Side-chain edits in a minibinder against a CopG family protein

The target is a bacterial ribbon-helix-helix protein of the CopG family. Its site is a largely helical surface where leucine, valine, isoleucine and phenylalanine side chains lie among charged residues, with a short loop at one end.

Target sequence: MEEPTISQRLGRGRIRSSRSRSLGTKITLNEEREIVIAAEREGKSASEWARDVLLREARSTRADALFTEIVATRMLLNLVLKPLATGTVMKPEEFTGVLSTVRTTKRQAATDVMEQYATAEQKER

The binder has 90 residues in three helices.

Starting sequence: SLQEKVKEKGIKEGEKEVKKLVKMADKALKKRLKELKEELAKGGENAEELKKQIKLVKSNMRALREMDKIPFENGLSARYKMIEKILKEQ

Backbone model:
């Protein structure tokens, strides 16, 4: 097993996984001031704070999308199960209509389900 | 945070519920298939229609099985494409 070099030990994240990419955007002076103030509140450099915020938002967005797709799949299955209970098997053209309904309603349904879970979690403490 | 805890729990519970619904749909399709085969075996004027219904039920069973294999991360569009493909192969 190879010991890390002094550079690797002193690296600001190189040991964990090499940080070799950068992202850039142009911001106004006022925007920079707001970002610096926010970072200082957390004891971070502006760069480290920005990285943490961007990653948190990306990971939250991914989890929101995953939850929504699970709710969408539940909706699809329930719409298929209801006619099956009466002996009706769905034809291909009927799936198009079901998928359209699921696509247009899945985000609201996911919001409703999330609120139900949040209410239940608060009561459990 | 509470939001993160609720979201993670909701994902786990939702995955379990989807698996339960898949099992229920599979059971209902198998029951329908058995009923159609028994009716076909009795003989009668509806044999062609019964054969068409049996074929459709088998296509639905395959589509359900293949849809269940697709990770949720691939999204609803991937599931739709798979279902459409299988149902059109008739």
């Amino acid at each position: 097993m190879e010991e890390p070099t002094i550079s690797q030990r002193l690296g600001r994240g190189r040991i964990r996984s090499s940080r070799s990419r950068s992202l850039g955007t142009k911001i106004t002076l006022n925007e920079e001031r707001e970002i610096v103030i926010a970072a200082e509140r957390e004891g971070k450099s502006a760069s480290e704070w920005a990285r943490d915020v961007l990653l948190r938002e990306a990971r939250s967005t991914r989890a929101d999308a995953l939850f929504t797709e699970i709710v969408a799949t539940r909706m699809l299955l329930n719409l298929v199960l209801k006619p099956l209970a009466t002996g009706t098997v769905m034809k291909p053209e009927e799936f198009t209509g079901v998928l359209s309904t699921v696509r247009t309603t899945k985000r609201q349904a996911a919001t409703d389900v999330m609120e139900q879970y949040a209410t239940a979690e608060q009561k459990e403490r | 945070s509470l939001q993160e805890k609720v979201k993670e729990k909701g994902i786990k519970e939702g995955e379990k519920e989807v698996k339960k619904l898949v099992k229920m749909a599979d059971k209902a399709l198998k029951k329908r298939l058995k009923e159609l085969k028994e009716e076909l075996a009795k003989g009668g004027e509806n044999a062609e229609e019964l054969k068409k219904q049996i074929k459709l039920v088998k296509s639905n069973m395959r589509a359900l099985r293949e849809m269940d294999k697709i990770p949720f991360e691939n999204g609803l569009s991937a599931r739709y494409k798979m279902i459409e493909k299988i149902l059109k192969e008739q």

All structures and outcomes here are computed, with no measurement of affinity behind them. Each trial edits the current lead, initially the starting design, and is compared with it. Target residues are always marked as such, and all others belong to the binder.

Trial 1. I11M, V57R and E73Q alter three separate contacts: I11 in helix 1 lies against target L66, F67 and I70, V57 in helix 2 meets target V89, and loop residue E73 forms a salt bridge with target R62. Computed binding goes down sharply. No reliable pose emerges, so the cause is uncertain, though placing a charge beside a valine and removing a salt bridge could both be costly.

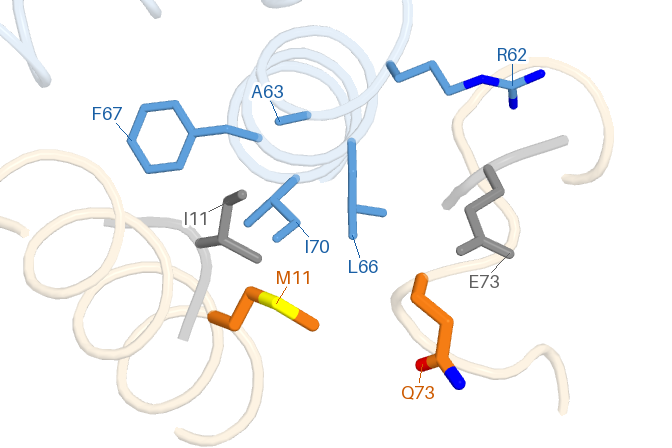
I11M and E73Q near target R62, L66, F67 and I70, with old side chains gray, new ones orange and target residues blue. Only one of the repeated predictions is pictured each time, with dashes for its possible hydrogen bonds; some don't hold up in repeat predictions, and the text doesn't count them.

Trial 2. L64V shortens a helix 2 residue that grazes target L77, and Y80A removes a helix 3 ring resting on target L99. The variant is a poorer predicted binder. A80 still reaches target L99, but V64 has no steady partner, and L29 and N60 lose target V89. The smaller side chains may support the helices less well.

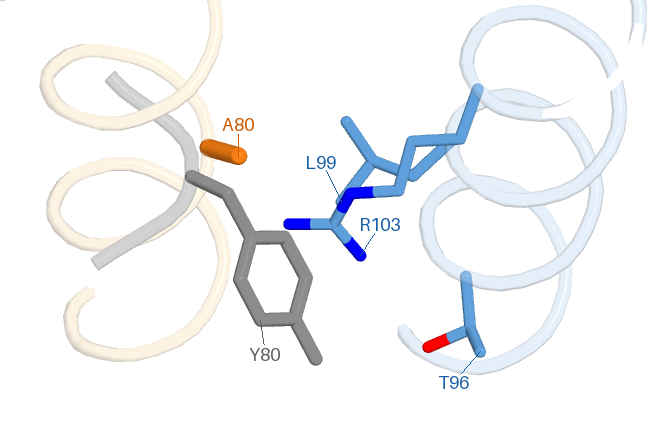
Y80A beside target T96, L99 and R103.

Trial 3. E15H replaces a helix 1 contact with target I70. L76I changes a helix 3 residue that touches target V102 and R103 and hydrogen-bonds through its backbone to target E69. The pair is computed to be strongly unfavorable, and the binder cannot be placed with confidence. Isoleucine branches close to the backbone and might disturb that bond, but its effect is not separable from the histidine's.

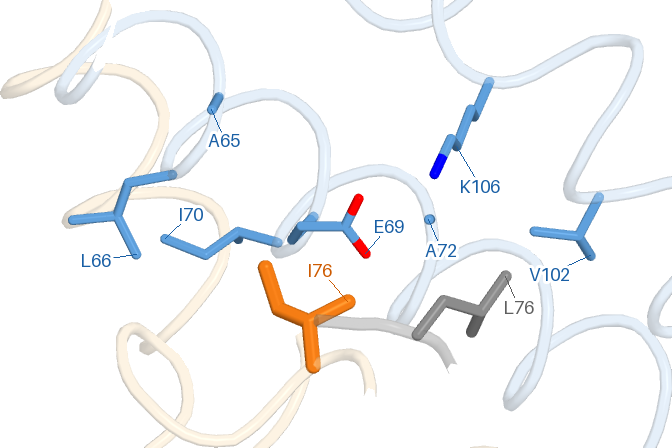
L76I, laid onto the lead's pose, near target E69, A72 and V102.

Trial 4. The edits are K7M, L21Y and M67L. In helix 1, K7 hydrogen-bonds to target S60, pairs with target D64 and touches target A63 and M114, while L21 meets target R74, L77 and L81. M67 in helix 2 also contacts target L77. The set is predicted to weaken binding greatly. Without a dependable pose, lost polar bonds and a poor fit around target L77 are both only possibilities.

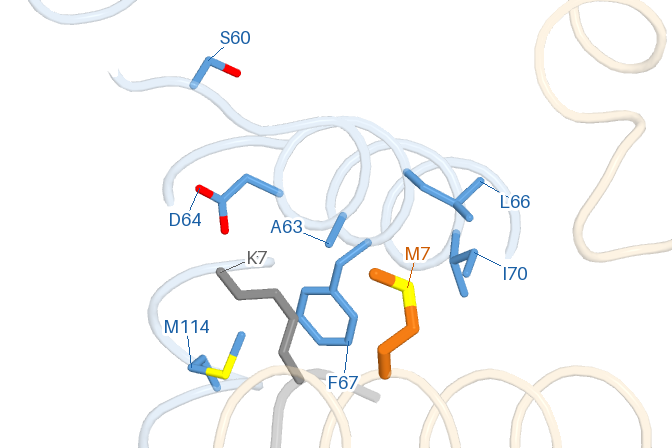
K7M with target S60, D64, F67 and M114.

Trial 5. K7Q removes the charge facing target D64, while R79L and I83E change helix 3 residues that brush target T73 and rest on target F95, respectively. This variant is far inferior by the score and has no trustworthy pose. A carboxylate against a phenylalanine ring is one plausible penalty.

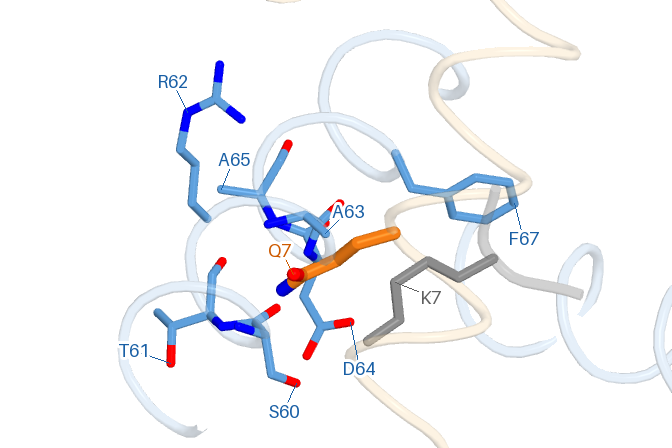
K7Q, overlaid on the lead's pose, near target S60, A63 and D64.

Trial 6. K7G deletes the side chain bonded to target S60 and D64, and E17I replaces a helix 1 glutamate lying against target R74. Computed binding drops steeply, leaving the pose unresolved. Glycine may loosen the helix, and isoleucine offers the arginine no complementary charge.

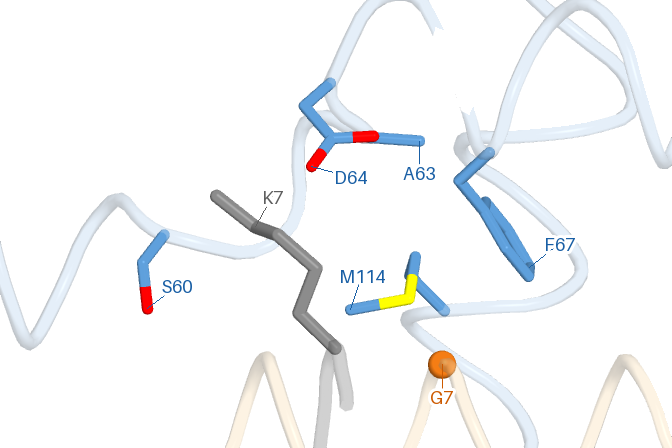
K7G beside target S60, A63 and D64.

Trial 7. G10M, G14W and L21Y add bulk along helix 1. G10 only skims target F67 and Y117, G14 skims target I70 and R74, and L21 contacts target R74, L77 and L81. The combination is computed to be unfavorable. In a shifted pose, M10 and W14 both reach target F67 and V113, but Y21 keeps only target L81, and V6 loses target M114, A118 and E121. The added bulk seems to buy local packing at the expense of contacts elsewhere.

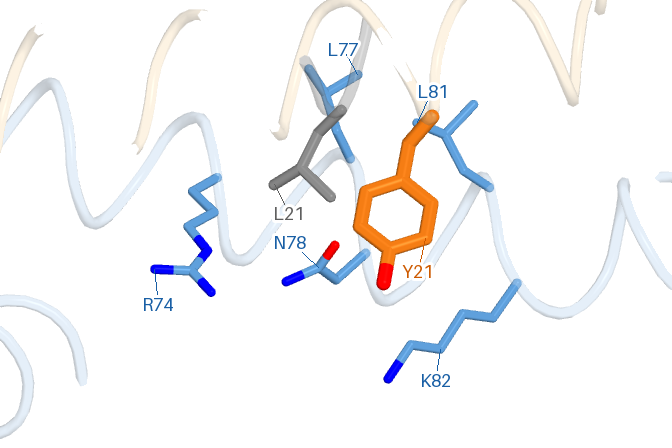
L21Y among target R74, L77, L81 and K82.

Trial 8. A28S adds a hydroxyl where helix 1 meets target L84, and I83V trims the side chain on target F95. The result is a much poorer predicted binder with no credible placement. Both edits reduce nonpolar surface facing hydrophobic residues, which may account for it.

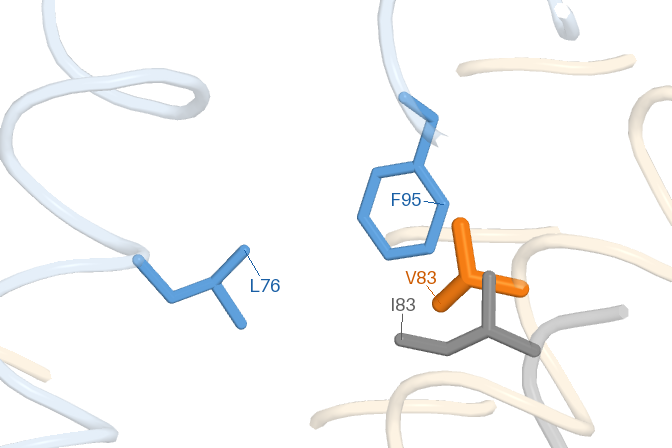
I83V near target L76 and F95.

Trial 9. I11V shortens the residue on target L66, F67 and I70, and E73L removes the partner of target R62. Together they are predicted to weaken binding severely. The pose moves, with V11 barely reaching target I70 and L73 finding no stable contact. New hydrogen bonds, from E13 to target Y117 and from E17 to target N78, apparently fail to repay the lost packing and salt bridge.

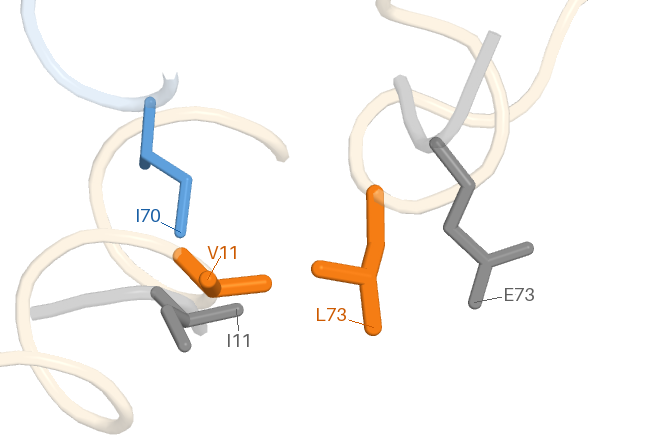
I11V and E73L with target I70, the old binder laid onto the new pose.

Trial 10. V22W and V57W enlarge residues touching target L77 and V89, respectively, while F72L replaces the loop ring on target L66, I70 and T73. Computed binding goes down. W22 gains no new partner and W57 adds target L84 and T88, but L72 loses target L66, L29 loses target V89, and M67 loses target L77. The tryptophans may be displacing their neighbors.

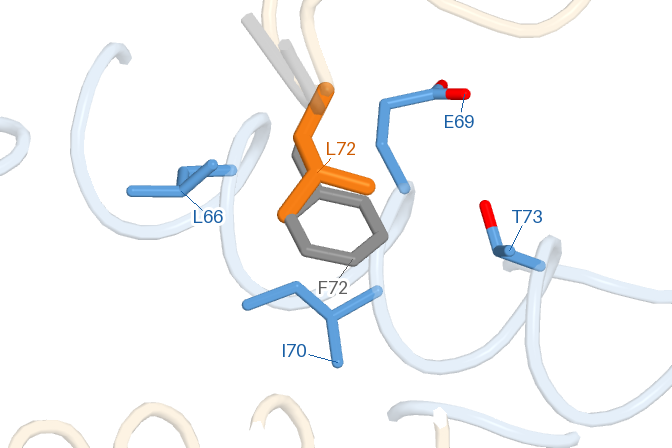
F72L against target L66, I70 and T73.

Trial 11. E73W replaces the glutamate paired with target R62, and L87W replaces a helix 3 leucine on target P92 and F95. By the score the variant is far inferior, and its position on the target is uncertain. Loss of the charge pair or crowding by either indole ring could be responsible.

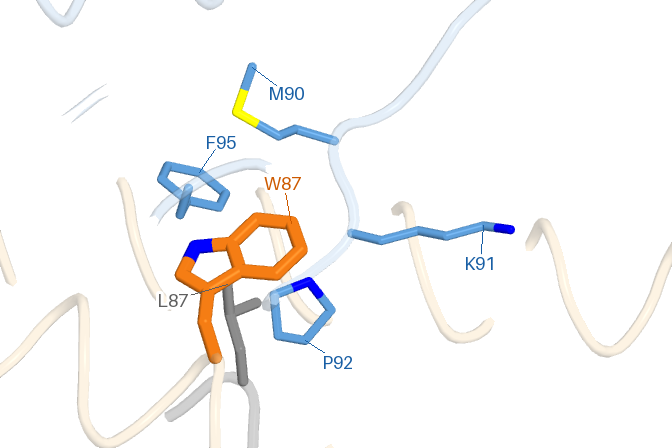
L87W, laid onto the lead's pose, near target M90, P92 and F95.

Trial 12. V18Q and L29I both fall in helix 1, where V18 contacts target T73 and R74 and L29 contacts target L84 and V89. The pair is computed to be highly unfavorable. No reliable complex is available, so contacts cannot explain the loss.

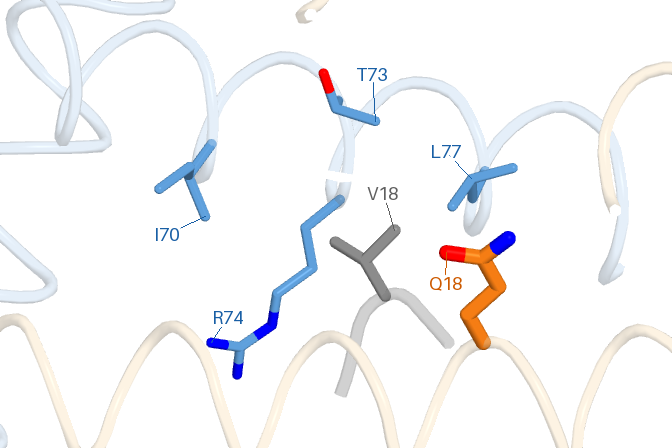
V18Q near target T73, R74 and L77.

Trial 13. L29I returns, now with I83L, exchanging isomers at positions that touch target L84 and V89 and target F95, respectively. This is a poorer predicted binder. I29 keeps only target L84, and L83 leaves target F95 for a glancing contact with target L76, while contacts around the target loop rearrange. Since size is unchanged, branching probably matters here.

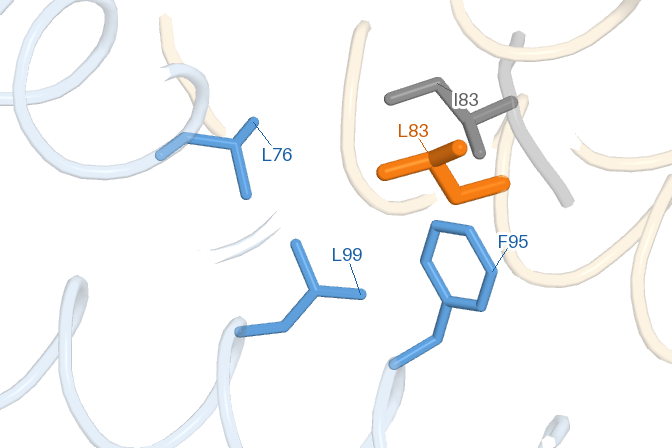
I83L with target L76, F95 and L99.

Trial 14. A63I enlarges a helix 2 residue with no steady target contact, and Y80E replaces the ring on target L99. Computed binding goes up, and this variant becomes the current lead. I63 reaches target F95, while E80 keeps target L99 and forms a salt bridge with target R103. Either gain could explain the result. The pose also shifts: V6 gains target F67, K9 gains target Y117, L21 gains target K82, and K7 leaves target M114.

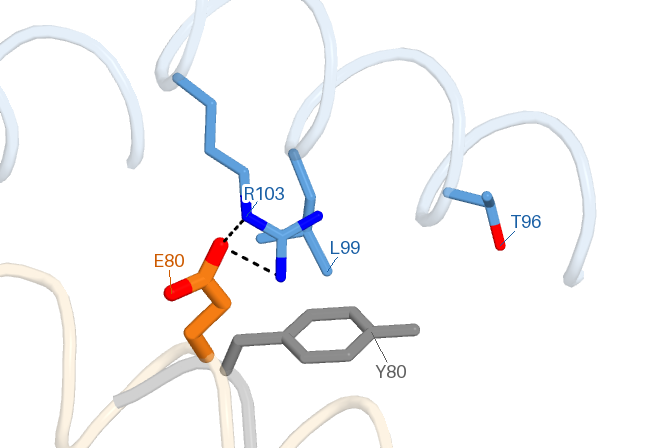
Y80E beside target T96, L99 and R103.

Trial 15. K7M and L76F are applied to the shifted lead. K7 now lies on target L66, F67 and I70, and L76 touches target A72, L76 and V102, its backbone bonded to target E69 and T73. The edits are predicted to strengthen binding, and both are carried forward. M7 keeps the same nonpolar partners, which should suit it better than they suit lysine. F76 retains the backbone bonds and extends to target L99 and R103, and S77 gains hydrogen bonds to target E69. The contrast with K7M in trial 4 may reflect its new surroundings or its different companions.

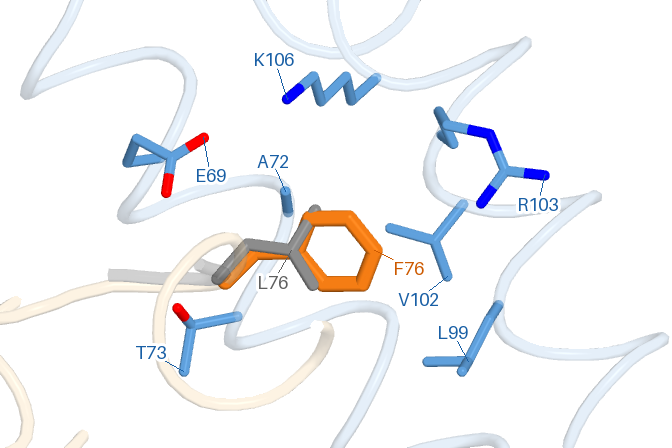
L76F among target E69, A72, L99, V102 and R103.

Trial 16. The edits are G10I, V18K and S59L. G10 lightly touches target I70 and R74, V18 rests on target L77, and S59 in helix 2 has no consistent partner. The variant is superior by the score and becomes the current lead. I10 fits against target F67, I70 and R74, L59 reaches target P92, and K18 keeps target L77. New backbone hydrogen bonds link G75 to target T73 and F76 to target E69. Filling underused positions plausibly outweighs the losses, which include the salt bridge from E17 to target K82 and the contact of I83 with target F95.

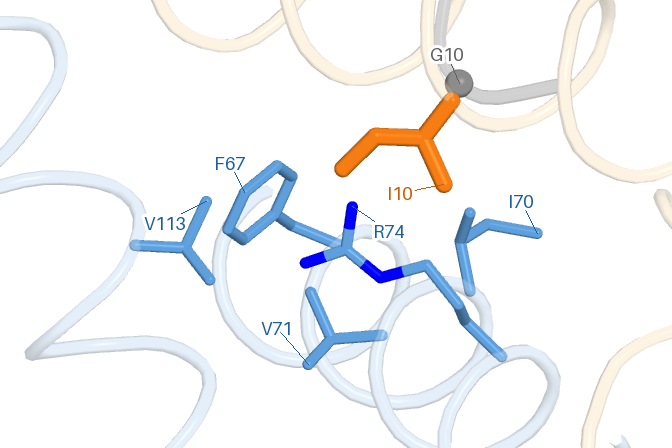
G10I near target F67, I70 and R74.

Trial 17. L21K, L56S and L64V replace three leucines. L21 contacts target L81 and K82, L56 in helix 2 lies along target V89, M90 and K91, and L64 grazes target L81 and L84. Computed binding is about the same, so the current lead stays. K21 keeps target L81 and S56 scarcely reaches the loop, while V64 and V22 settle against target L81. These changes may offset one another.

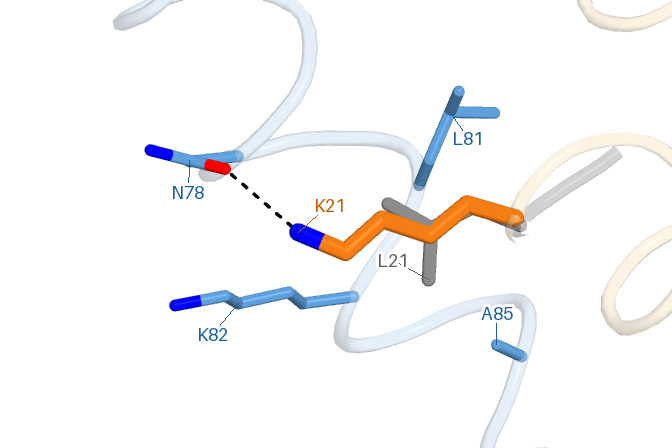
L21K beside target L81, K82 and A85.

Trial 18. M24A shortens a helix 1 residue on target A85, and F76Y adds a hydroxyl to the ring among target A72, L76, L99 and V102. The variant is level with the current lead by the score and is not adopted. A24 still touches target A85. Y76 preserves the ring's contacts and hydrogen-bonds to the backbone of target L99, perhaps only repaying the cost of taking its hydroxyl out of water.

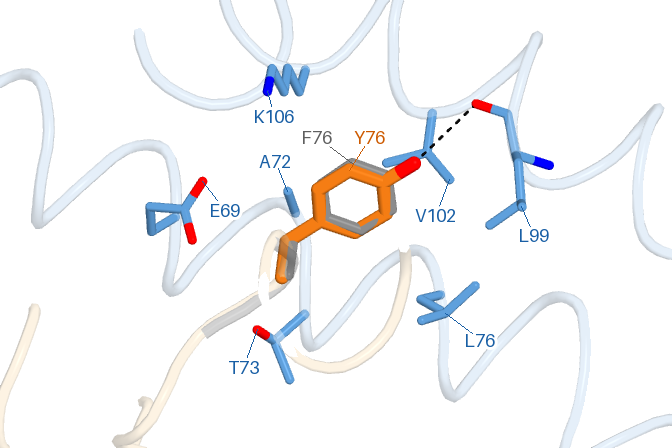
F76Y with target E69, A72, L99 and V102.

Trial 19. V22M, M24K and A28N change helix 1, where V22 skims target L81, M24 contacts target A85, and A28 brushes target L84, A85 and G87. Predicted binding is essentially unchanged, and the current lead is retained. M22 rests on target L81, K24 keeps target A85, and N28 hydrogen-bonds to the backbone of target L84 and A85. The contacts do not explain why these additions bring no gain.

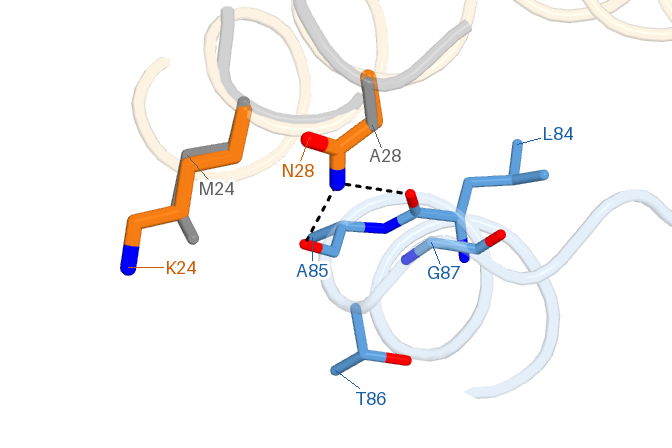
A28N and M24K near target L84, A85 and G87.

The best design overall comes from trial 16. It carries K7M, G10I, V18K, S59L, A63I, L76F and Y80E, and is a far better predicted binder than the start.

Final sequence: SLQEKVMEKIIKEGEKEKKKLVKMADKALKKRLKELKEELAKGGENAEELKKQIKLVKLNMRILREMDKIPFENGFSAREKMIEKILKEQ

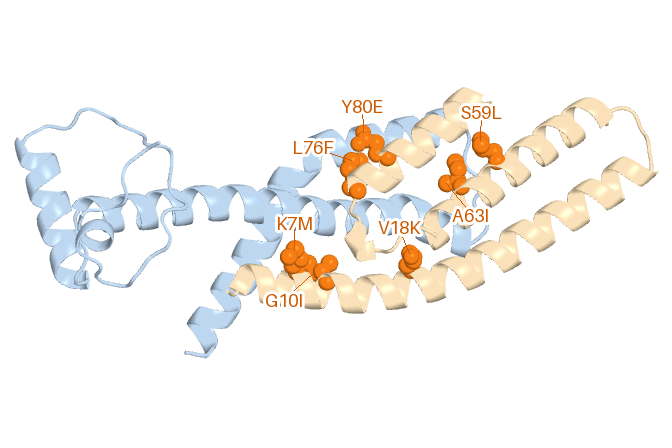
The final complex, with the target pale blue, the binder pale orange and side chains that differ from the start as orange spheres.

The predictions favor nonpolar coverage from all three binder helices, though every edit comes in a group and none earns credit alone. In helix 1, V6, M7, I10 and I11 cover the patch around target F67 and I70, and loop residue F72 continues it toward target L77. Medium-sized aliphatic side chains at 59, 63 and 87 suit target P92 and F95. At 76, an aromatic ring, either phenylalanine or tyrosine, fits among target A72, L76, L99 and V102.

The favored polar groups have definite partners. The backbone of residues 75 to 77 bonds to target E69 and T73, N60 bonds to the backbone of target M90, and glutamates at 80 and 84 pair with target R103. In the final pose, positions 21, 22, 24, 28, 56 and 64 accept the tested combinations with little predicted effect.

In the starting pose, the predictions disfavor combinations that shorten I11, alter I83, remove the charge at 73 or put tryptophan where a smaller residue already makes contact. Such preferences can depend on the pose, so the favored side chain is the one that matches the target surface it faces in the current model.